Design review of a minibinder against the chaperone TorD

The starting design was a 63-residue minibinder that sat against the chaperone protein TorD from Methanosarcinales, mainly through its own second helix and third strand.

Target sequence: MEKEFYKILSLVFHKPDREFTSYLRDGFIEDVKFLNEAVVSGFSTFLNENRKKDDEKFYEMLAVEYTRLFTTAIPQVPCPPYESMYREDVIMGHSTLSVLDFYNRAGLNVIEKFHDLPDHVAVELEFLYYLTENGFSAQHDSFMKEHFSKWVPKFCEDVKQNDRIGFYGHAAVILKDFINVENMNKE

Starting binder sequence: MYKLEIKLFDEDGEYLELIIDYTKEELRNYEFLKELVEAFEEFFKYAKSKGFSSGVEINFSED

Folding the sequences together gives this model.
């Protein structure tokens, strides 16, 4: 269950394509319904509010908002999705290398789904999924403490404040709350 | 084979671009990524000094 959370949120914060937005309309709610009722309700509300959009308009809405929030906006990107931007104010910093070192020490010849820099939020989520799936609890807790929790709560705050369509902001609230629970339950 | 494209924008929407080709093996190679970090640091400094600090676009592609 916990690893499914990481996998699903990794998909959410990855650049959407038409396959992903089709999945949102078919299968996504079933896949998240075991998390808790509040999580499901917020996503269901979003999908209901947009039910009358055809598939192309639905895709365009998410793709445009993703680009605005995370990729390109004038005068600046509201929510840069890279750890190094929050910790070092640069793309590809020392935290990028430190994250990669974590991946290599975990034996990650299996990250063949890398479609972004190692310290992208979706990639770090996929790494947490990998660690949970393989029972690497100590490495999971270290990575959460030393990397993921150091910046992702602030990223989530930025997404919540800047999201105009509701989807990404809802996902961000859920992710931030999850990190808080993980940190309180840790050890 | 993968391609990484980074664009850094100014306030007018003009941009500077860095393009790097790499393999899956290189992306997992710490020394390779370390060299990329150093190169991007220089590119980023240059771009900011010329006013290209208003936006970033990062694109990964395969094939």
């Amino acid at each position: 269950m916990e690893k499914e959370f990481y996998k699903i949120l990794s998909l959410v914060f990855h650049k959407p394509d038409r396959e992903f937005t089709s999945y949102l309309r078919d299968g996504f709610i079933e896949d998240v319904k075991f998390l808790n009722e509040a999580v499901v309700s917020g996503f269901s509300t979003f999908l209901n509010e947009n039910r009358k959009k055809d598939d192309e308009k639905f895709y365009e809405m998410l793709a445009v908002e993703y680009t605005r929030l995370f990729t390109t906006a004038i005068p600046q990107v509201p929510c840069p999705p890279y750890e190094s931007m929050y910790r070092e104010d640069v793309i590809m910093g020392h935290s990028t290398l430190s994250v990669l070192d974590f991946y290599n020490r975990a034996g990650l010849n299996v990250i063949e789904k890398f479609h972004d820099l190692p310290d992208h939020v979706a990639v770090e989520l996929e790494f947490l999924y990998y660690l949970t799936e393989n029972g690497f609890s100590a490495q999971h807790d270290s990575f959460m403490k030393e990397h993921f929790s150091k910046w992702v709560p602030k990223f989530c705050e930025d997404v919540k404040q800047n999201d105009r369509i509701g989807f990404y902001g809802h996902a961000a609230v859920i992710l931030k709350d999850f990190i808080n629970v993980e940190n309180m339950n840790k050890e | 084979m993968y391609k990484l494209e980074i664009k850094l924008f100014d306030e007018d929407g003009e941009y500077l671009e860095l393009i790097i080709d790499y393999t899956k093996e290189e992306l997992r190679n710490y020394e390779f990524l370390k060299e990329l970090v150093e190169a991007f640091e220089e590119f980023f400094k240059y771009a900011k000094s010329k006013g290209f600090s208003s936006g970033v676009e990062i694109n990964f592609s395969e094939d």

The binder's second helix laid Leu33, Leu36, Val37, Phe40 and Phe44 across a largely nonpolar target surface that included Val90, Met92, Leu97 and Leu100. Its third strand ran from target Val77, past Tyr82 and Ile91, to the loop carrying His115, Asp116 and Leu117. Structures and outcomes alike were computed rather than measured, with each change judged by how a model rated the interface.

The first design made the change Glu57→Asn in the third strand, where the glutamate had only grazed target Thr71 and Thr72. It ranked better than the start and became the running best. Asn57 rested against target Thr72 and hydrogen-bonded to the backbone of Ala73, suggesting that a short, neutral amide suited this loop better than a longer acid.

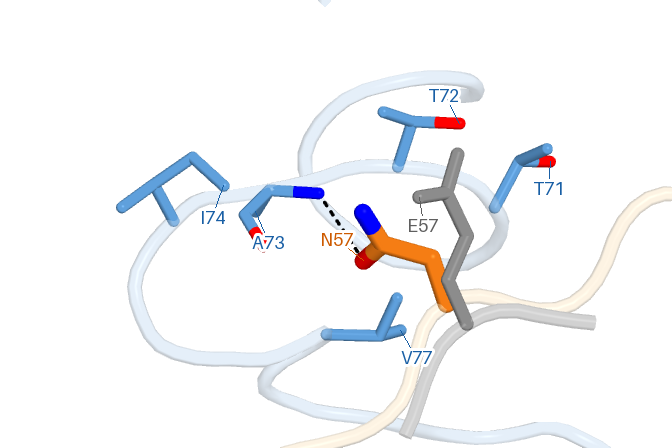
Glu57→Asn near target Thr71, Thr72 and Ala73, with the old side chain in gray (overlaid on the new pose), the new one in orange and target residues in blue. In every panel, a dashed line is a polar contact in that particular model; only those that persist from model to model count as bonds in the text.

Phe44→Gln replaced a second-helix ring that lay against target Val90 and Ile91. The ranking hardly moved, and Phe44 stayed. The glutamine still met target Val90 and hydrogen-bonded to the backbone of Ile91, perhaps trading nonpolar contact for a polar one of similar worth.

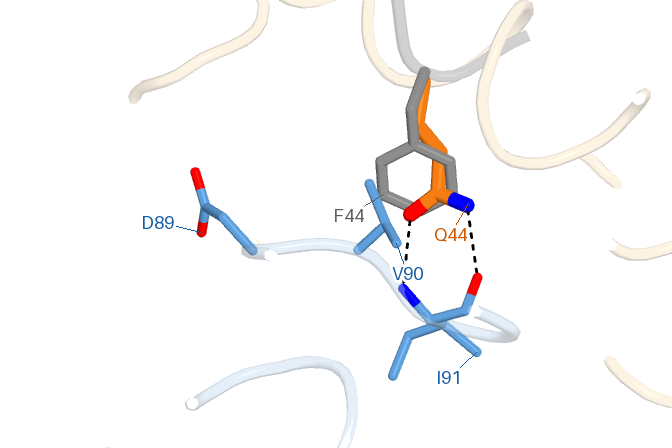
Phe44→Gln beside target Asp89, Val90 and Ile91.

In the first helix, Arg28→Phe exchanged a side chain that hydrogen-bonded to target Asn109. Predicted binding was about the same, so the change was not kept. The ring settled among target Leu100, Ile111, Phe114 and Pro118, which may only have made up for the lost hydrogen bond.

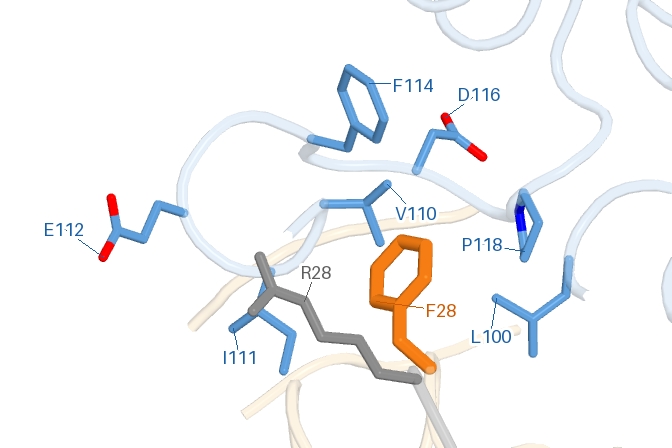
Arg28→Phe with target Leu100, Ile111, Phe114 and Pro118.

Arg28→Pro took away the same partner of target Asn109. This design ranked level with the running best, and the arginine remained. Proline only brushed target Leu100 and Phe114. With such different residues faring alike, position 28 seemed to contribute little.

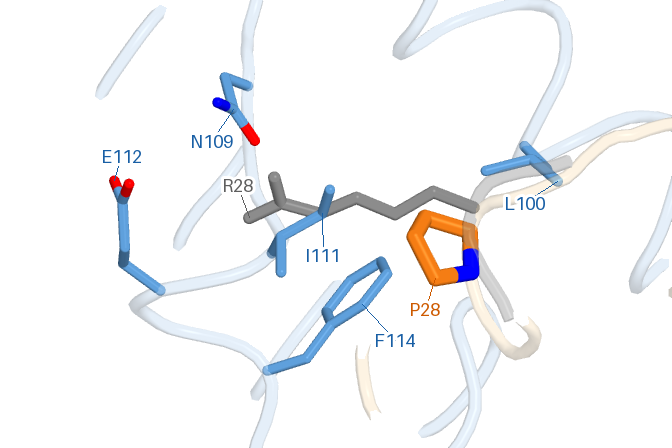
Arg28→Pro with target Leu100, Asn109 and Phe114.

Next door, Leu27→Asn altered a residue in only faint contact with target Leu100 and Asp116 through Pro118. The calculation disfavored it. Asn27 found no lasting partner on the target, and binder Leu33 and Val37 lost touch with target Met92 and His94, respectively. The leucine may have helped hold the binder's helices in position.

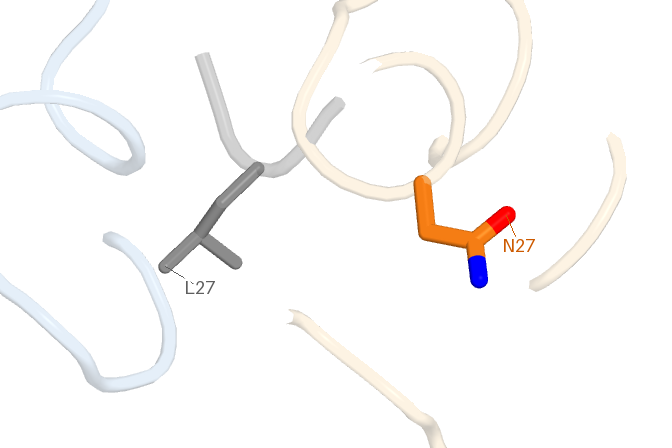
Leu27→Asn, with the old binder overlaid on the new pose and no target residue near enough to draw.

Lys48→Arg changed a second-helix residue that formed a salt bridge with target Asp89 and a hydrogen bond to its backbone. The design was predicted to bind better, and Arg48 was carried forward. Arginine kept both interactions and also lay against the aspartate, while binder Val56 gained a backbone hydrogen bond to target Gln76. The broad guanidinium group probably engaged this loop more fully than lysine's amine.

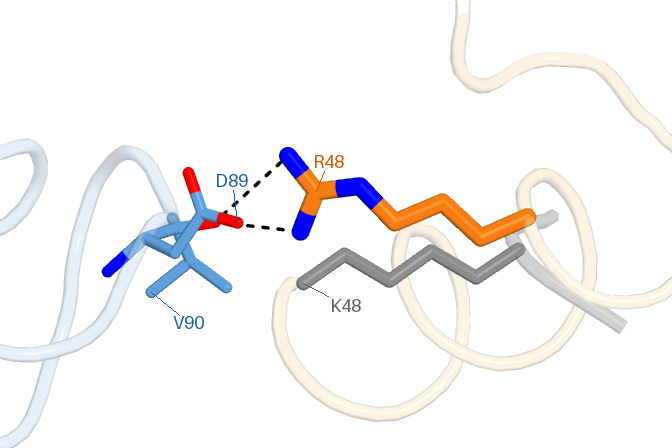
Lys48→Arg beside target Asp89 and Val90.

In the same helix, Leu36→Gln replaced a leucine that leaned on target Met92. This ranked better, and Gln36 joined Asn57 and Arg48 in the running best. The glutamine held the contact, and binder Tyr22 now reached the methionine too. Possibly its methylene groups supplied enough packing while its amide tolerated water better, though the contacts did not settle the reason.

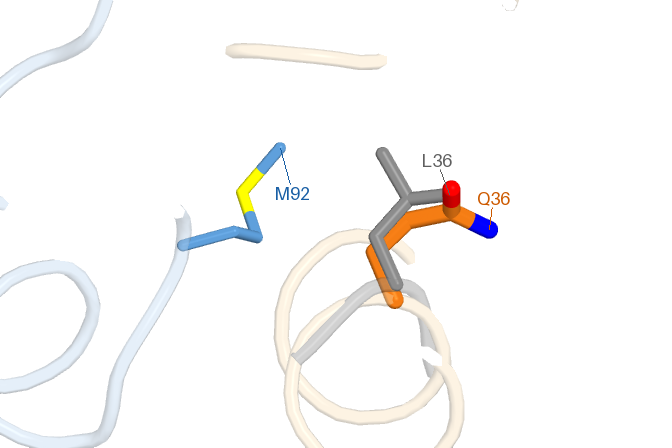
Leu36→Gln beside target Met92.

Val37→Phe enlarged a second-helix residue nestled against target Met92, Gly93, His94 and Leu97. The result ranked far worse. The binder shifted, with the ring reaching target Thr96, Leu100, Ile111 and Pro118. New contacts formed elsewhere, but binder Leu4, Ile6 and Tyr22 came away from target Leu117, Ile91 and Met92, respectively. The valine's site apparently had no room for a ring.

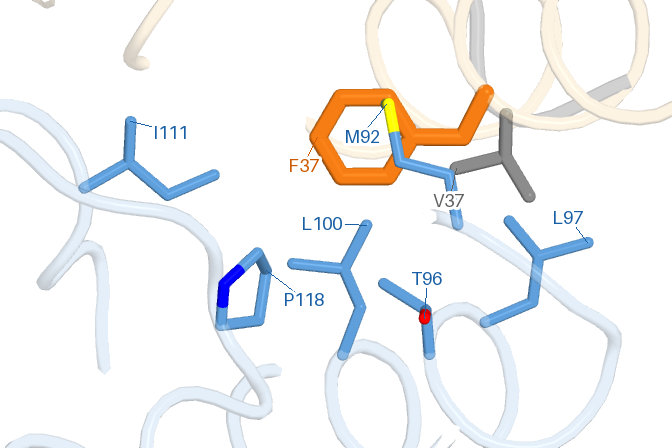
Val37→Phe with target Met92, Thr96, Leu97, Leu100, Ile111 and Pro118, the old binder overlaid on the new pose.

Val56→Lys fell in the third strand, where the valine paired backbone to backbone with target Val77 and touched Met85. It was strongly disfavored by the calculation. Lysine preserved both contacts and even added a salt bridge to target Asp89, but binder Asn57 and Ile58 parted from target Val77 and Tyr82. Losing a compact, β-branched residue may have unsettled the strand by more than the charge pair could repay.

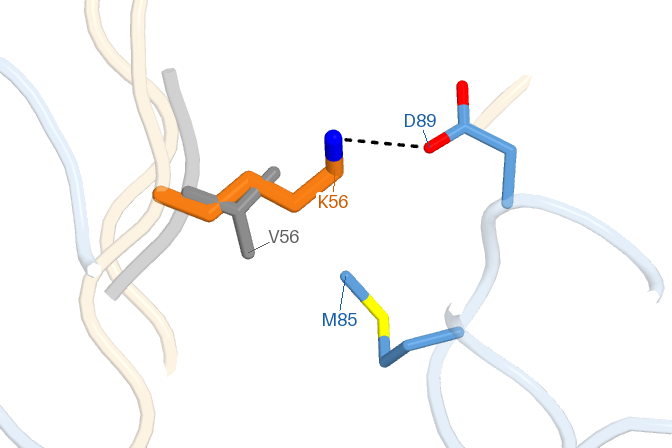
Val56→Lys with target Met85 and Asp89.

Farther along that strand, Phe60→Ile removed a ring that rested on target His115, Asp116 and Leu117. Predicted binding was worse. Isoleucine reached the last two but not His115, and binder Leu4 lost target Leu117. The smaller side chain probably covered this loop less well.

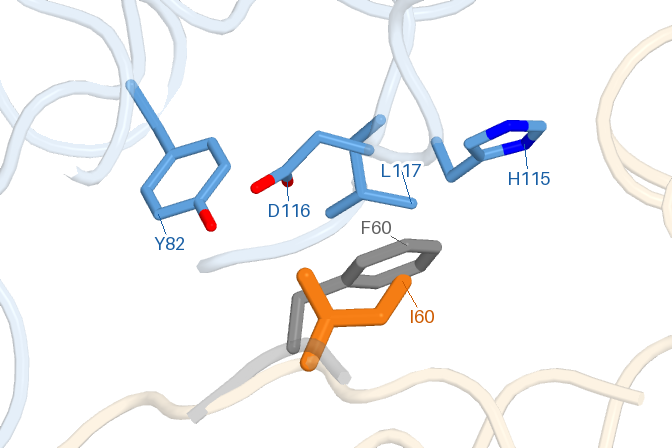
Phe60→Ile with target Tyr82, His115, Asp116 and Leu117.

Val56→Trp returned to the valine that met target Val77 and Met85. This design ranked far worse than the running best. Tryptophan contacted target Gln76 and Met85, but the backbone pairing with Val77 disappeared, as did binder Asn57's contact there. Like lysine, it was long and lacked β-branching, which suggested that the strand seated best with a compact residue here.

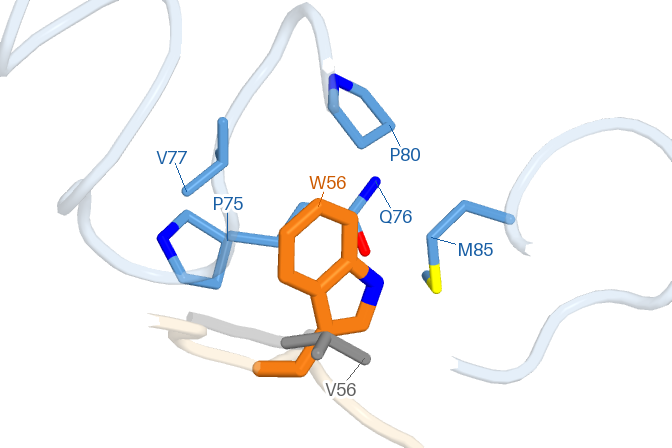
Val56→Trp with target Gln76, Val77 and Met85.

In the second strand, Tyr22→Met swapped out a ring that touched target Met92. The calculation showed no real preference, and Tyr22 was retained. The new side chain only skimmed target Met92 and Leu117, but binder Leu27, Tyr30 and Leu33 picked up nonpolar contacts that may have offset the losses.

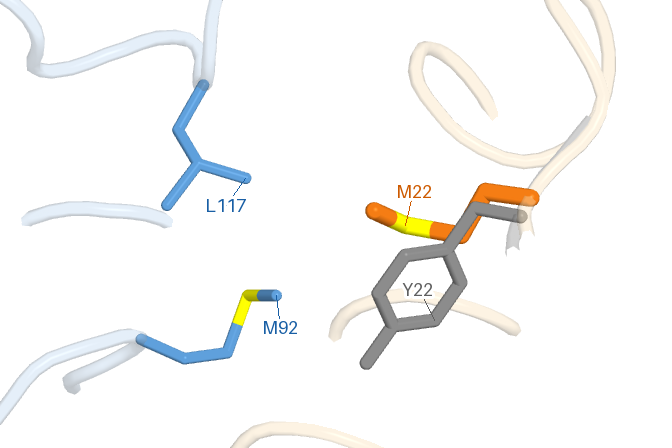
Tyr22→Met with target Met92 and Leu117.

Ile6→Lys put a charge in the first strand, where the isoleucine had lain against target Ile91. It was predicted to bind far worse. Lysine scarcely reached that residue, and contacts rearranged elsewhere, with binder Leu4 losing target Leu117 and binder Asn57 losing target Thr72. A charged group was probably hard to accommodate in this nonpolar spot.

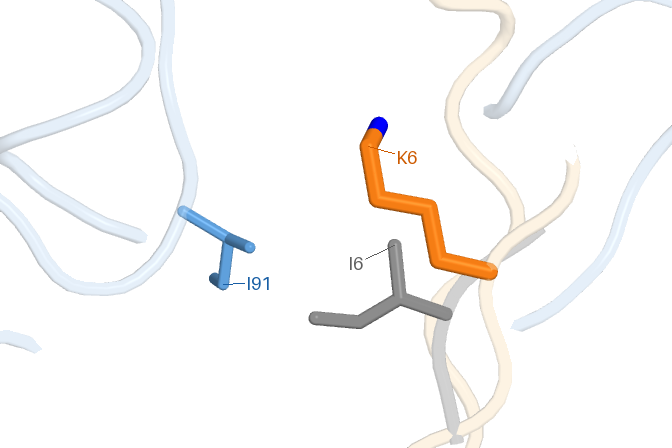
Ile6→Lys beside target Ile91.

Lys34→Phe changed a second-helix residue that flanked target Leu97. The ranking was essentially unchanged, and the lysine stayed. Phenylalanine touched the same leucine and found no new partner, so the lysine's hydrocarbon stem had probably been sufficient.

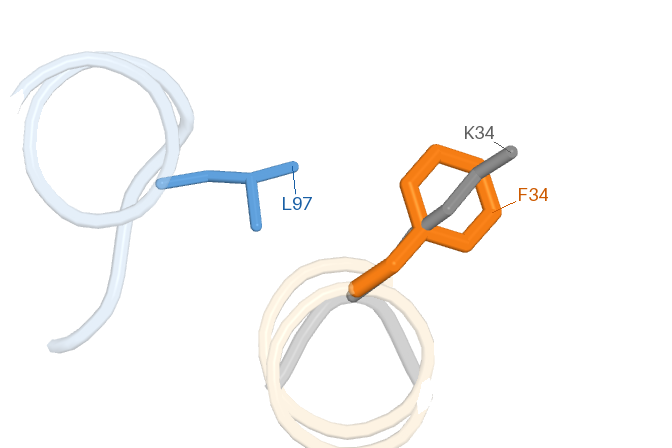
Lys34→Phe beside target Leu97.

Arg48→Asn shortened and neutralized the side chain that engaged both the charge and the backbone of target Asp89. The design ranked worse. Asparagine made no persistent contact with the target. Taken with the lysine and arginine results, this suggested that the position needed reach and positive charge.

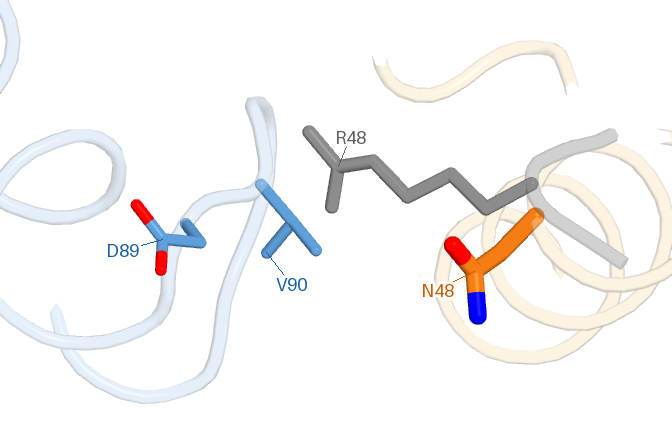
Arg48→Asn with target Asp89 and Val90.

Phe60→Tyr added a hydroxyl to the ring lying on target His115, Asp116 and Leu117. The calculation disfavored the change. Tyrosine kept target Asp116 and met Thr71 but gave up His115 and Leu117, perhaps because accommodating the hydroxyl moved the ring. Both replacements at this position lost target His115, hinting that this contact mattered.

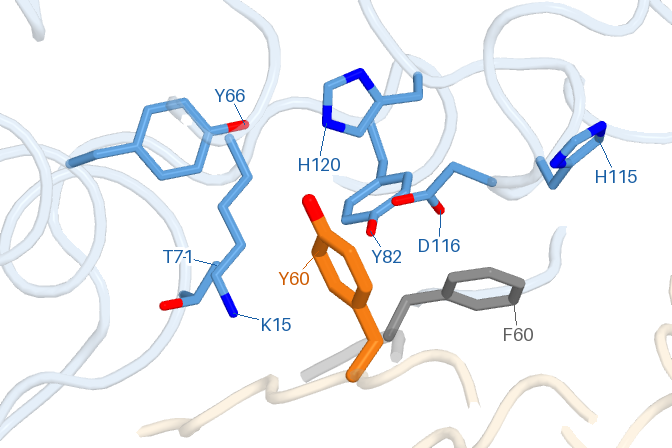
Phe60→Tyr with target Thr71, Tyr82, His115 and Asp116.

The best design overall carried Glu57→Asn, Lys48→Arg and Leu36→Gln. It ranked far better than the start, and its interface was predicted with confidence.

Final binder sequence: MYKLEIKLFDEDGEYLELIIDYTKEELRNYEFLKEQVEAFEEFFKYARSKGFSSGVNINFSED

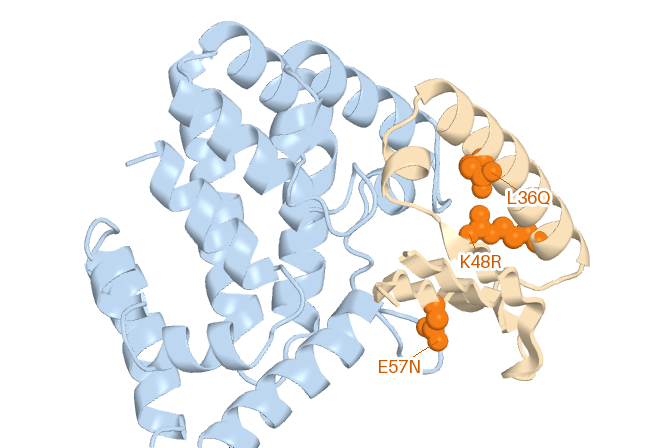
The whole final complex, with the target in pale blue, the binder in pale orange and the side chains that differ from the start as orange spheres.

Overall, the predictions favored a binder that covered the target's nonpolar stretch around Ile91, Met92 and Leu97 and paired a strand with the backbone of target Thr71 and Val77. The preferred binder residues were a nonpolar isoleucine at 6, compact valines at 37 and 56, a plain phenyl ring at 60 against target His115 through Leu117, and a leucine at 27 that probably gave support. Binder Phe40 and Ile58 also lay in this interface but were never varied.

Among the binder's polar residues, the predictions favored a short amide at 57 for the backbone of target Ala73, arginine at 48 for target Asp89, and glutamine at 36 beside target Met92. Binder positions 22, 28, 34 and 44 tolerated the replacements tried without gaining from them. The calculation argued against bulk at 37, long side chains at 56, lysine at 6, asparagine at 27 or 48, and isoleucine or tyrosine at 60.